# Substitutions in a nanobody against a DUF4279 domain-containing protein

The starting design is a nanobody modelled against an acidic patch of loops and helices on a DUF4279 domain-containing protein from Caryophanon tenue. Every structure and binding outcome here comes from computation, not experiment.

Target sequence: MAQTTLYAYLQFRGNDDFPLEVVTERLGIEPTTTWKVGDRVREIMPLERFYTSWEYKVAKRETRYVEDVLQPIYDLFSTKATMICALKEELQMDVHIALVMEVEQGDMPGFEVTAAYSQFLSSIGASLDVDMYIYPFEEREMDA

Starting nanobody: EVQLVESGGGLVQAGGSLRLSCVASGITLSDYSVAWYRQPPGNERDWVATIYKEKPYYADSVKGRFTVSRDNAKNTLYLQMNSLEPEDTATYYCWDRKNKIWGQGTLVTVSS

This is the structural model for those sequences.
């Protein structure tokens, strides 16, 4: 049976062609994914990115504990708040953190934003978006 | 068609200077972010410098020694390299991220 999975990412976004390399150099953190405004979403599709993105993603994990995917972001970025705020202003970009829940068999994760995490979000001016995808229960093959 | 052509590389002694040029066609440099990269022998390409909204940005390893500039009338990006060190030995490239186009590169060799 499929199991509930979580992933999370931190993303800097801007409307123009801001230099992604400056973000990497100043933070000392390699992004997992980048794109620029106008990039094709897929080679065979006409969809283009309408913003520039520098993204650090914590890979999908089979877990019900949101801290398993949120804590690594905190560990990497919480000590860099001053630099992040400077970059946001200099490069005219915003920052947000996303938590993505893919819920299987009704196995819902608990969700708590700790005081420390709230302070971290505030220190960098980041939103926290929670995207929940609640999938139907799987049909049992022995019922067929 | 987008093309980037680098020139100005050569052999120089440590402490010396070189000026690289990147002539662009098919794009207008003032409208696009084009960056300098370099590839030391046997290593990956590293970012060196770029201009964004008329402001220059540099990798820490070259800050204070290299100056990036742009001549919009000639559609040319420059890299002035001063106080060169053997570690600066590399093939230097222009990169247009939007069109995913590299120039052919120009070799800089810094002898001790």
């Amino acid at each position: 049976m499929a199991q509930t999975t979580l992933y999370a990412y931190l993303q800097f976004r801007g409307n123009d062609d801001f230099p992604l390399e400056v973000v990497t150099e100043r933070l000392g953190i390699e992004p997992t994914t980048t794109w620029k405004v106008g990039d094709r979403v897929r080679e065979i599709m006409p969809l283009e990115r309408f913003y520039t993105s520098w993204e650090y993603k914590v890979a999908k994990r089979e877990t019900r504990y949101v801290e398993d995917v949120l804590q690594p972001i905190y560990d990497l970025f919480s000590t860099k708040a001053t630099m992040i705020c400077a970059l946001k202003e200099e490069l005219q970009m915003d920052v947000h953190i996303a938590l993505v829940m893919e819920v299987e068999q009704g196995d819902m994760p608990g969700f708590e934003v700790t005081a420390a995490y709230s302070q971290f979000l505030s220190s960098i001016g980041a939103s926290l978006d929670v995207d929940m995808y609640i999938y139907p229960f799987e049909e049992r093959e022995m019922d067929a | 068609e987008v093309q980037l052509v680098e020139s100005g590389g050569g052999l120089v002694q440590a402490g010396g200077s070189l000026r690289l040029s990147c002539v662009a066609s098919g794009i207008t440099l003032s409208d696009y972010s084009v960056a300098w990269y370099r590839q030391p022998p046997g290593n990956e390409r590293d970012w060196v410098a770029t201009i964004y909204k008329e402001k220059p940005y540099y990798a820490d390893s070259v800050k204070g020694r290299f100056t990036v500039s742009r001549d919009n009338a000639k559609n040319t990006l420059y890299l002035q390299m001063n106080s060169l060190e053997p570690e600066d030995t590399a093939t230097y490239y222009c990169w247009d991220r939007k069109n995913k186009i590299w120039g052919q590169g120009t070799l800089v060799t810094v002898s001790s």

Residues are numbered sequentially along each chain, without an antibody numbering scheme. In the binder's CDR2 loop, Tyr52 lies against target Asp16, Phe18, Pro19 and Leu91, Lys53 forms a salt bridge with target Asp16, and Tyr57 rests on target Val22 and Glu90. Binder framework residues Tyr37, Trp47 and Asp60 meet the target helix carrying Glu21, Val22 and Glu25. The backbone of Ser33 in CDR1 hydrogen-bonds to target Asp17, and Arg97 in CDR3 touches target Lys36. Each design below alters the best binder so far, called the parent.

Design 1. The pair p.Tyr52Ile/p.Arg97Trp, in CDR2 and CDR3, scores far below the parent. Isoleucine removes the ring that lies against target Phe18, Pro19 and Leu91, while tryptophan puts a bulky, neutral ring where arginine meets target Lys36. The variant has no reliable predicted placement, so its contacts are unknown, and either substitution could be responsible. Neither is kept.

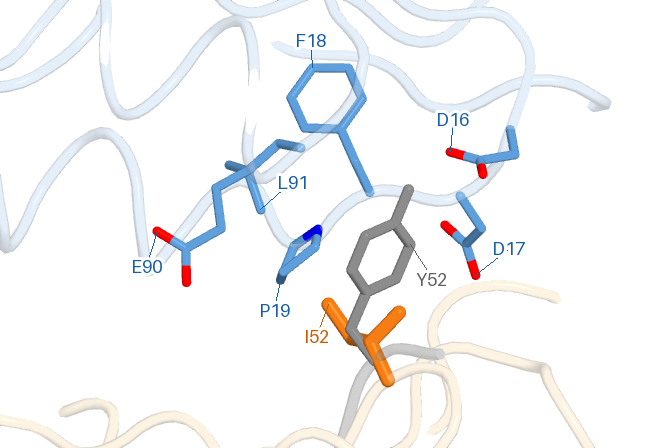
The p.Tyr52Ile substitution laid onto the parent's pose, with the old side chain gray, the new one orange and target residues, including Asp16, Phe18 and Leu91, blue. Dashes in these pictures mark polar contacts in a single prediction; the text counts only contacts that most of the models share.

Design 2. With p.Tyr52Leu alone, computed binding goes down sharply. Besides packing, the parent's tyrosine hydrogen-bonds to target Asp16 and the backbone of target Leu91. Leucine is hydrophobic but has neither a flat ring nor a polar group, and no dependable complex emerges. Hydrophobicity alone seems insufficient here, and the parent stays.

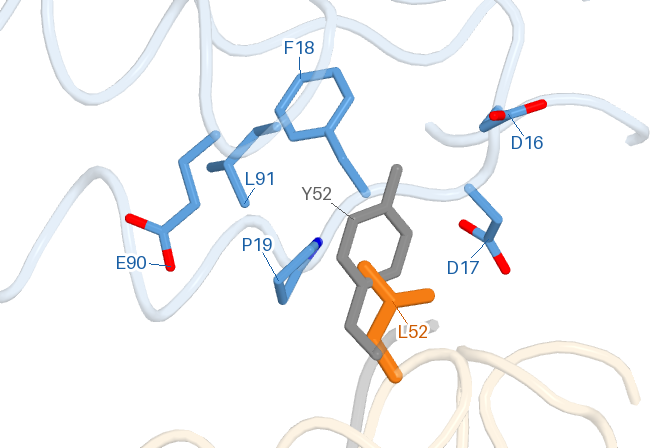
The p.Tyr52Leu substitution beside target Asp16, Phe18, Pro19 and Leu91.

Design 3. Further along CDR2, p.Tyr57Leu scores below the parent. Tyrosine lies across target Val22 and Glu90 and hydrogen-bonds to the latter. Leucine has less reach and no hydroxyl, which may account for the drop, although the variant's position is too uncertain to show what it touches. Tyrosine is retained.

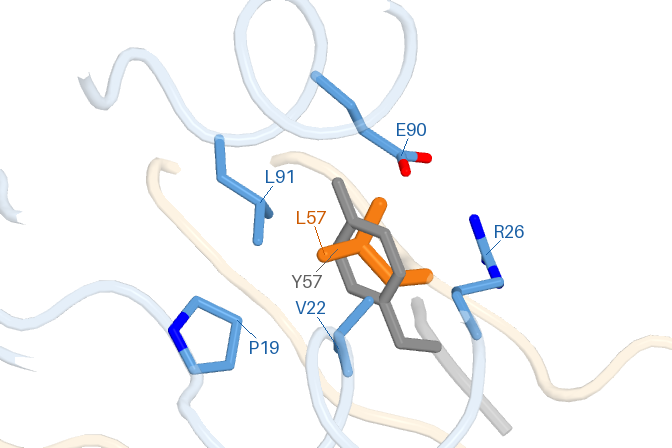
The p.Tyr57Leu substitution with target Val22, Glu90 and Leu91.

Design 4. At the same position, p.Tyr57Arg sends computed binding far down. Arginine could in principle pair with target Glu90, but the prediction settles on no trustworthy arrangement. A flexible, charged side chain is probably a poor replacement for a ring against nonpolar target Val22, even with an acid nearby. The starting design remains the parent.

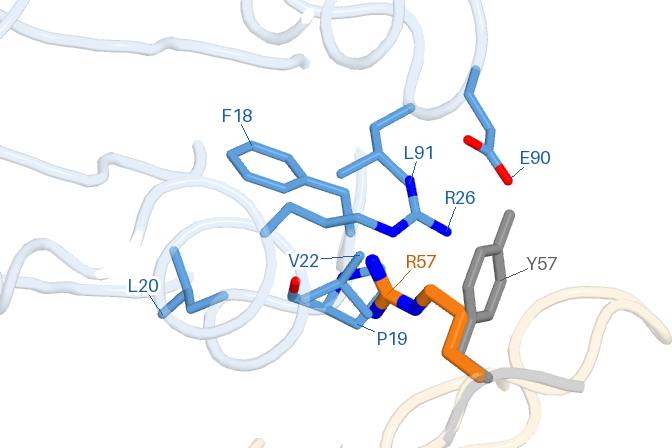
The p.Tyr57Arg substitution laid onto the parent's pose, near target Val22, Arg26 and Glu90.

Design 5. Combining CDR1 and CDR2 changes, p.Tyr32Phe/p.Tyr52Trp scores above the parent and replaces it. Binder Trp52 keeps tyrosine's packing partners, adds target Asp17, and hydrogen-bonds to that aspartate's side chain and backbone in place of the old bonds to target Asp16 and Leu91. Binder Tyr32 only grazes target Asp17, and Phe32 makes no lasting contact. Elsewhere, binder Tyr57 reaches target Leu91, while target Glu21 gains a hydrogen bond from binder Thr50 and loses that from Tyr37. The larger ring at 52 is a plausible cause, but this design cannot separate the substitutions.

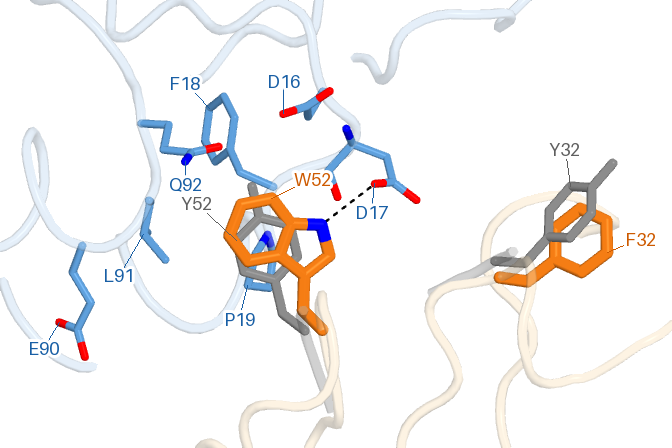
The p.Tyr32Phe/p.Tyr52Trp pair with target Asp16, Asp17, Phe18, Pro19 and Leu91.

Design 6. With p.Lys100Asn in CDR3, computed binding goes up, and the substitution is carried forward. Neither side chain touches the target consistently, so direct contacts do not explain the gain. Nearby, binder Arg97 gains a hydrogen bond to the backbone of target Asp17, while losing a like-charge approach to target Lys36 and a salt bridge with target Asp39. The backbone of binder Lys98 now bonds to target Lys36. The benefit may come from the loop settling differently.

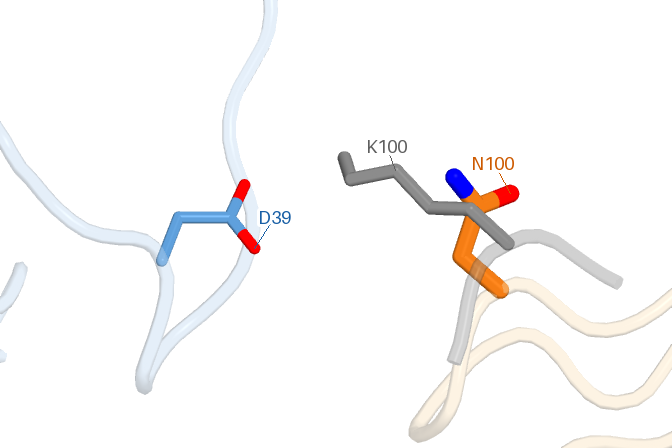
The p.Lys100Asn substitution shown with target Asp39.

Design 7. Also in CDR3, p.Arg97Leu scores far below the new parent and is dropped. In the parent, arginine hydrogen-bonds to the backbone of target Asp17 and Phe18 and leans on target Asp17 and Lys36. A leucine side chain cannot donate hydrogen bonds, which may be why the variant cannot be placed with confidence.

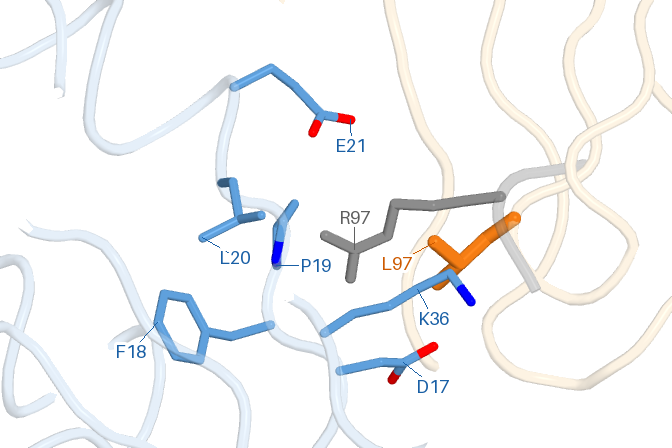
The p.Arg97Leu substitution laid onto the parent's pose, beside target Asp17, Phe18 and Lys36.

Design 8. Introducing p.Trp52Asp takes computed binding steeply down. The broad ring covering target Phe18, Pro19 and Leu91 gives way to a small acid that would sit near target Asp16 and Asp17. Lost packing and charge repulsion are both reasonable explanations, though there is no reliable complex to check them against. The parent is unchanged.

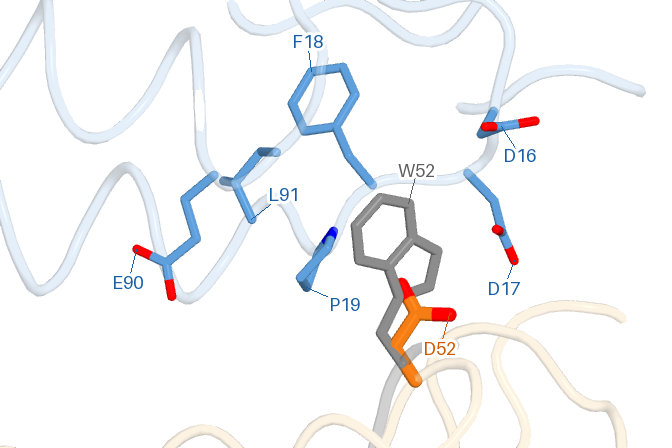
The p.Trp52Asp substitution laid onto the parent's pose, among target Asp16, Asp17, Phe18 and Leu91.

Design 9. The CDR1 and CDR2 pair p.Val34Thr/p.Trp52Tyr scores below the parent and is set aside. Binder position 34 makes no regular contact with either side chain. Tyr52 still covers target Phe18, Pro19 and Leu91, but hydrogen-bonds to target Asp16 instead of Asp17. Binder Arg97 also loses its bond to target Asp17, and Lys53 its packing against target Asp16, while binder Thr50 gains contact with target Pro19. The looser hold on Asp17 may matter, but an effect of Thr34 cannot be excluded.

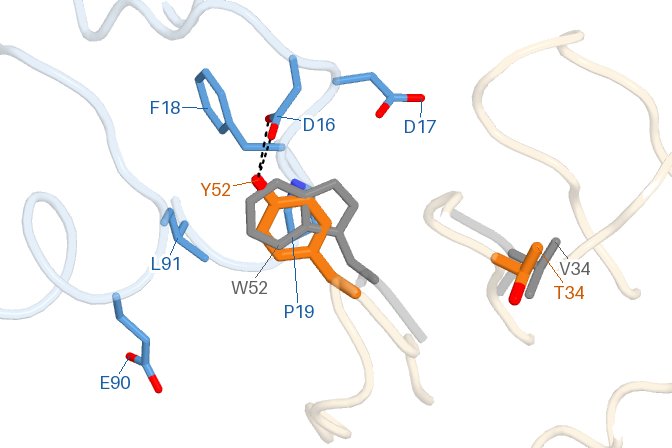
The p.Val34Thr/p.Trp52Tyr pair with target Asp16, Asp17, Pro19 and Leu91.

Design 10. For p.Ser33Asp/p.Trp52Phe, in the same loops, computed binding goes down by a wide margin. Phenylalanine is aromatic but lacks tryptophan's hydrogen-bond donor. Binder Ser33 only brushes target Asp17, yet an aspartate there could bring like charges together. The variant's placement is unresolved and either change could contribute, so the cause stays open. Neither is carried forward.

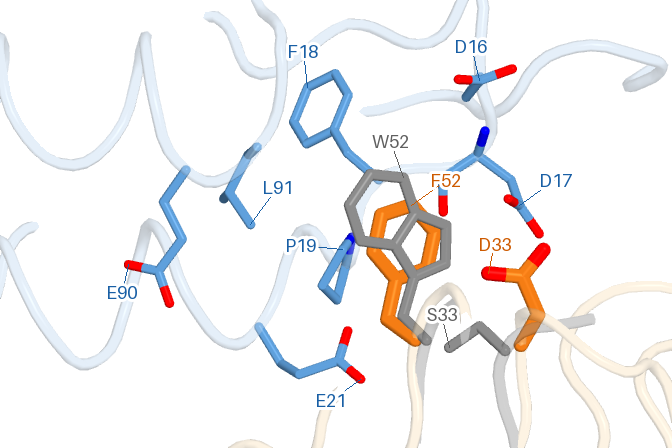
The p.Ser33Asp/p.Trp52Phe pair laid onto the parent's pose, near target Asp17, Phe18 and Pro19.

Design 11. Tried on the present parent, p.Tyr57Leu again scores below it, and tyrosine stays. This time the contacts can be read: tyrosine spans target Val22, Glu90 and Leu91, whereas leucine reaches only Glu90. The binder gains a hydrogen bond from its Tyr58 backbone to target Arg26, but loses that from its Asp60 backbone to target Glu25, along with Arg97's packing against target Lys36. The ring appears useful for bridging the target's helices.

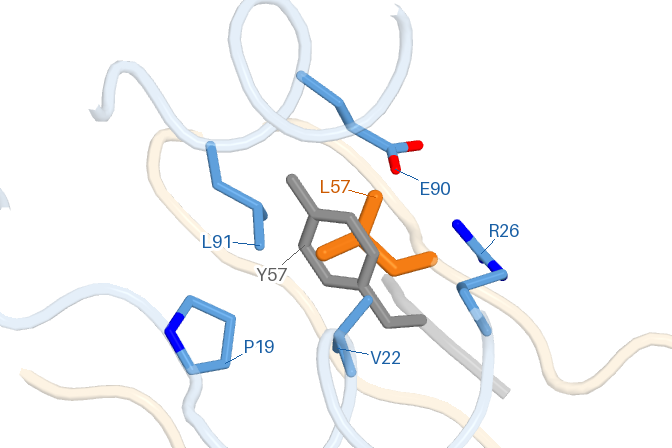
The p.Tyr57Leu substitution among target Val22, Arg26, Glu90 and Leu91.

Design 12. On its own, p.Trp52Tyr brings computed binding down and is not kept. Hydrogen bonding again shifts from target Asp17 to Asp16, and binder Lys53 and Tyr57 lose their packing against target Asp16 and Glu90, respectively. This comparison isolates position 52 and supports the idea that tryptophan contributes to the gain in design 5.

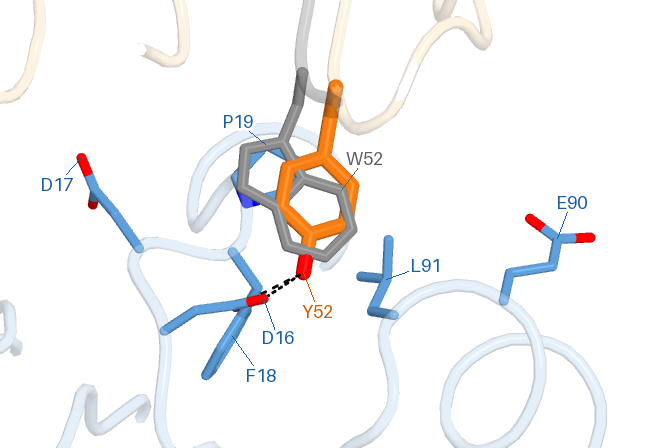
The p.Trp52Tyr substitution beside target Asp16, Asp17, Phe18 and Glu90.

Design 13. Pairing CDR1 and CDR3 changes, p.Phe32Tyr/p.Arg97Leu scores far below the parent, which stands. Binder Phe32 has only a glancing contact with target Asp17, whereas Arg97 bonds to the backbone of that target loop. As in design 7, no convincing complex forms. Losing arginine is the likelier cause, and restoring Tyr32 does not make up for it.

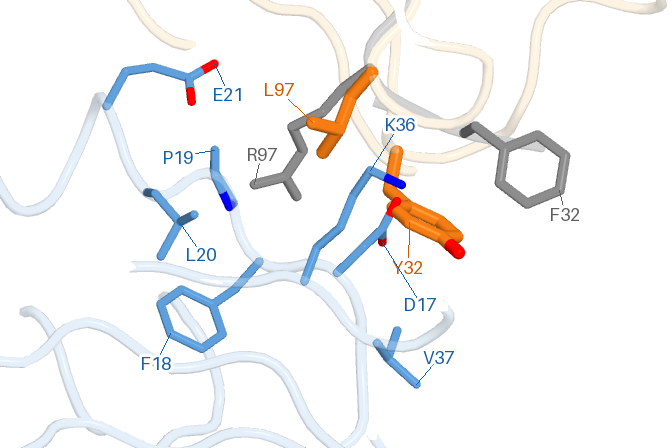
The p.Phe32Tyr/p.Arg97Leu pair laid onto the parent's pose, with target Asp17, Phe18 and Lys36.

Design 14. With p.Thr50Ile in CDR2, computed binding goes up greatly, giving a new parent. Threonine's hydrogen bond to target Glu21 is exchanged for isoleucine's packing against target Pro19 and Glu21. Binder Tyr37 now touches and hydrogen-bonds to that glutamate, and binder Trp47 bonds to target Glu25, although the bond from binder Lys98 to target Lys36 disappears. The larger nonpolar side chain probably fills the space better, at little cost because the glutamate finds another polar partner.

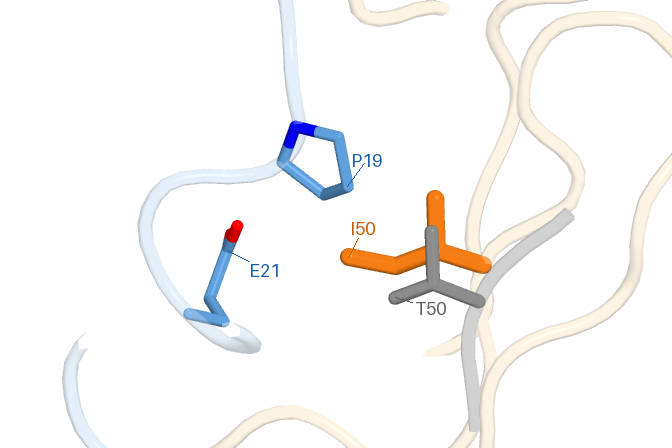
The p.Thr50Ile substitution with target Pro19 and Glu21.

Design 15. In this background, p.Trp52Tyr scores far below the parent, so tryptophan remains. Tyrosine touches target Asp16, Asp17, Phe18, Pro19 and Leu91, but once more hydrogen-bonds to Asp16 rather than Asp17. Binder Tyr57 also loses contact with target Pro19, and binder Trp95 with target Lys36. Touching the same residues seems insufficient without tryptophan's particular shape and hydrogen bonds.

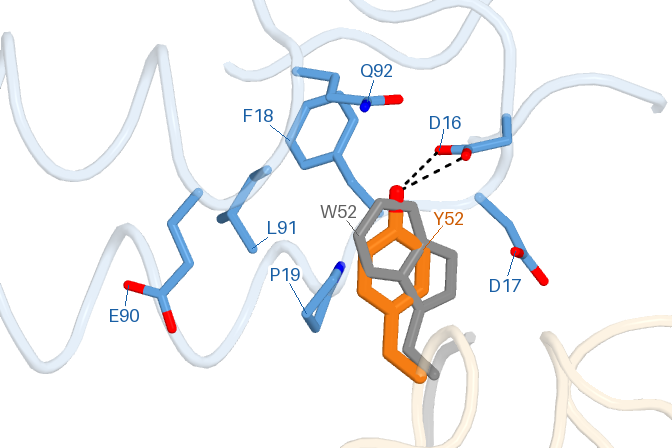
The p.Trp52Tyr substitution among target Asp16, Asp17, Phe18, Pro19 and Leu91.

Design 16. The CDR3 pair p.Trp95Arg/p.Arg97Glu drives computed binding far down and is discarded. Arginine puts a positive charge where binder Trp95 rests against target Lys36. Glutamate cannot donate the hydrogen bonds that binder Arg97 offers the backbone of target Asp17 and Phe18. Both could hurt, but they change together, and the variant has no dependable orientation on the target.

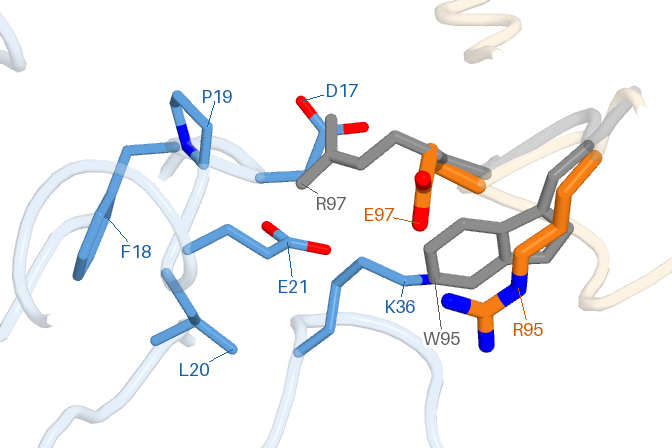
The p.Trp95Arg/p.Arg97Glu pair laid onto the parent's pose, near target Asp17, Phe18 and Lys36.

The best overall is design 14, which carries p.Tyr32Phe/p.Thr50Ile/p.Tyr52Trp/p.Lys100Asn. It scores far above the starting design, and its interface is predicted with confidence.

Final nanobody: EVQLVESGGGLVQAGGSLRLSCVASGITLSDFSVAWYRQPPGNERDWVAIIWKEKPYYADSVKGRFTVSRDNAKNTLYLQMNSLEPEDTATYYCWDRKNNIWGQGTLVTVSS

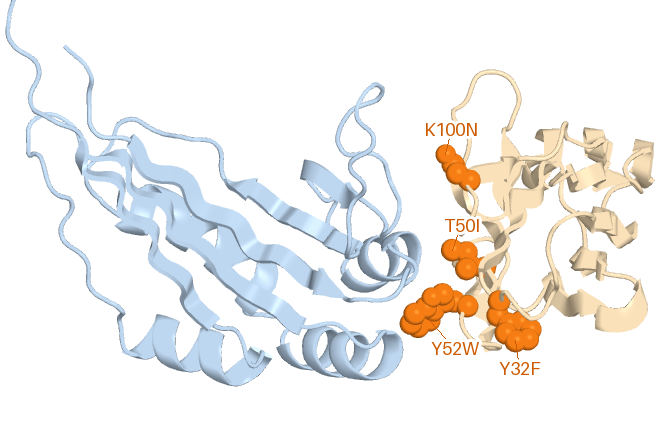
The whole final complex, with the target pale blue, the binder pale orange and the side chains that differ from the start as orange spheres.

For this target, the predictions favor a binder that covers the nonpolar surface around target Phe18, Pro19, Val22 and Leu91 while offering hydrogen bonds to the surrounding acids and backbone. In CDR2, that means tryptophan at 52 to pack broadly and bond to target Asp17, isoleucine at 50 against target Pro19 and Glu21, and tyrosine at 57 to span the helices and bond to target Glu90. In CDR3, they favor arginine at 97 as a donor to the target backbone, and asparagine over lysine at 100, apparently for indirect reasons.

Other binder contacts complete the modelled interface, though none is tested alone: Tyr37, Trp47 and Asp60 along the target's Glu21 to Glu25 stretch, Ser33 with target Asp17, Lys53 with target Asp16 and Gln92, and Trp95 with target Lys36. Binder Phe32 has no demonstrated benefit of its own. The predictions argue against replacing the binder's rings at 52 and 57 with aliphatic or charged side chains, returning to tyrosine at 52, or removing the donor at 97. Even on this acidic surface, they favor well-fitted, neutral side chains at 52 and 57 over the charged ones tried.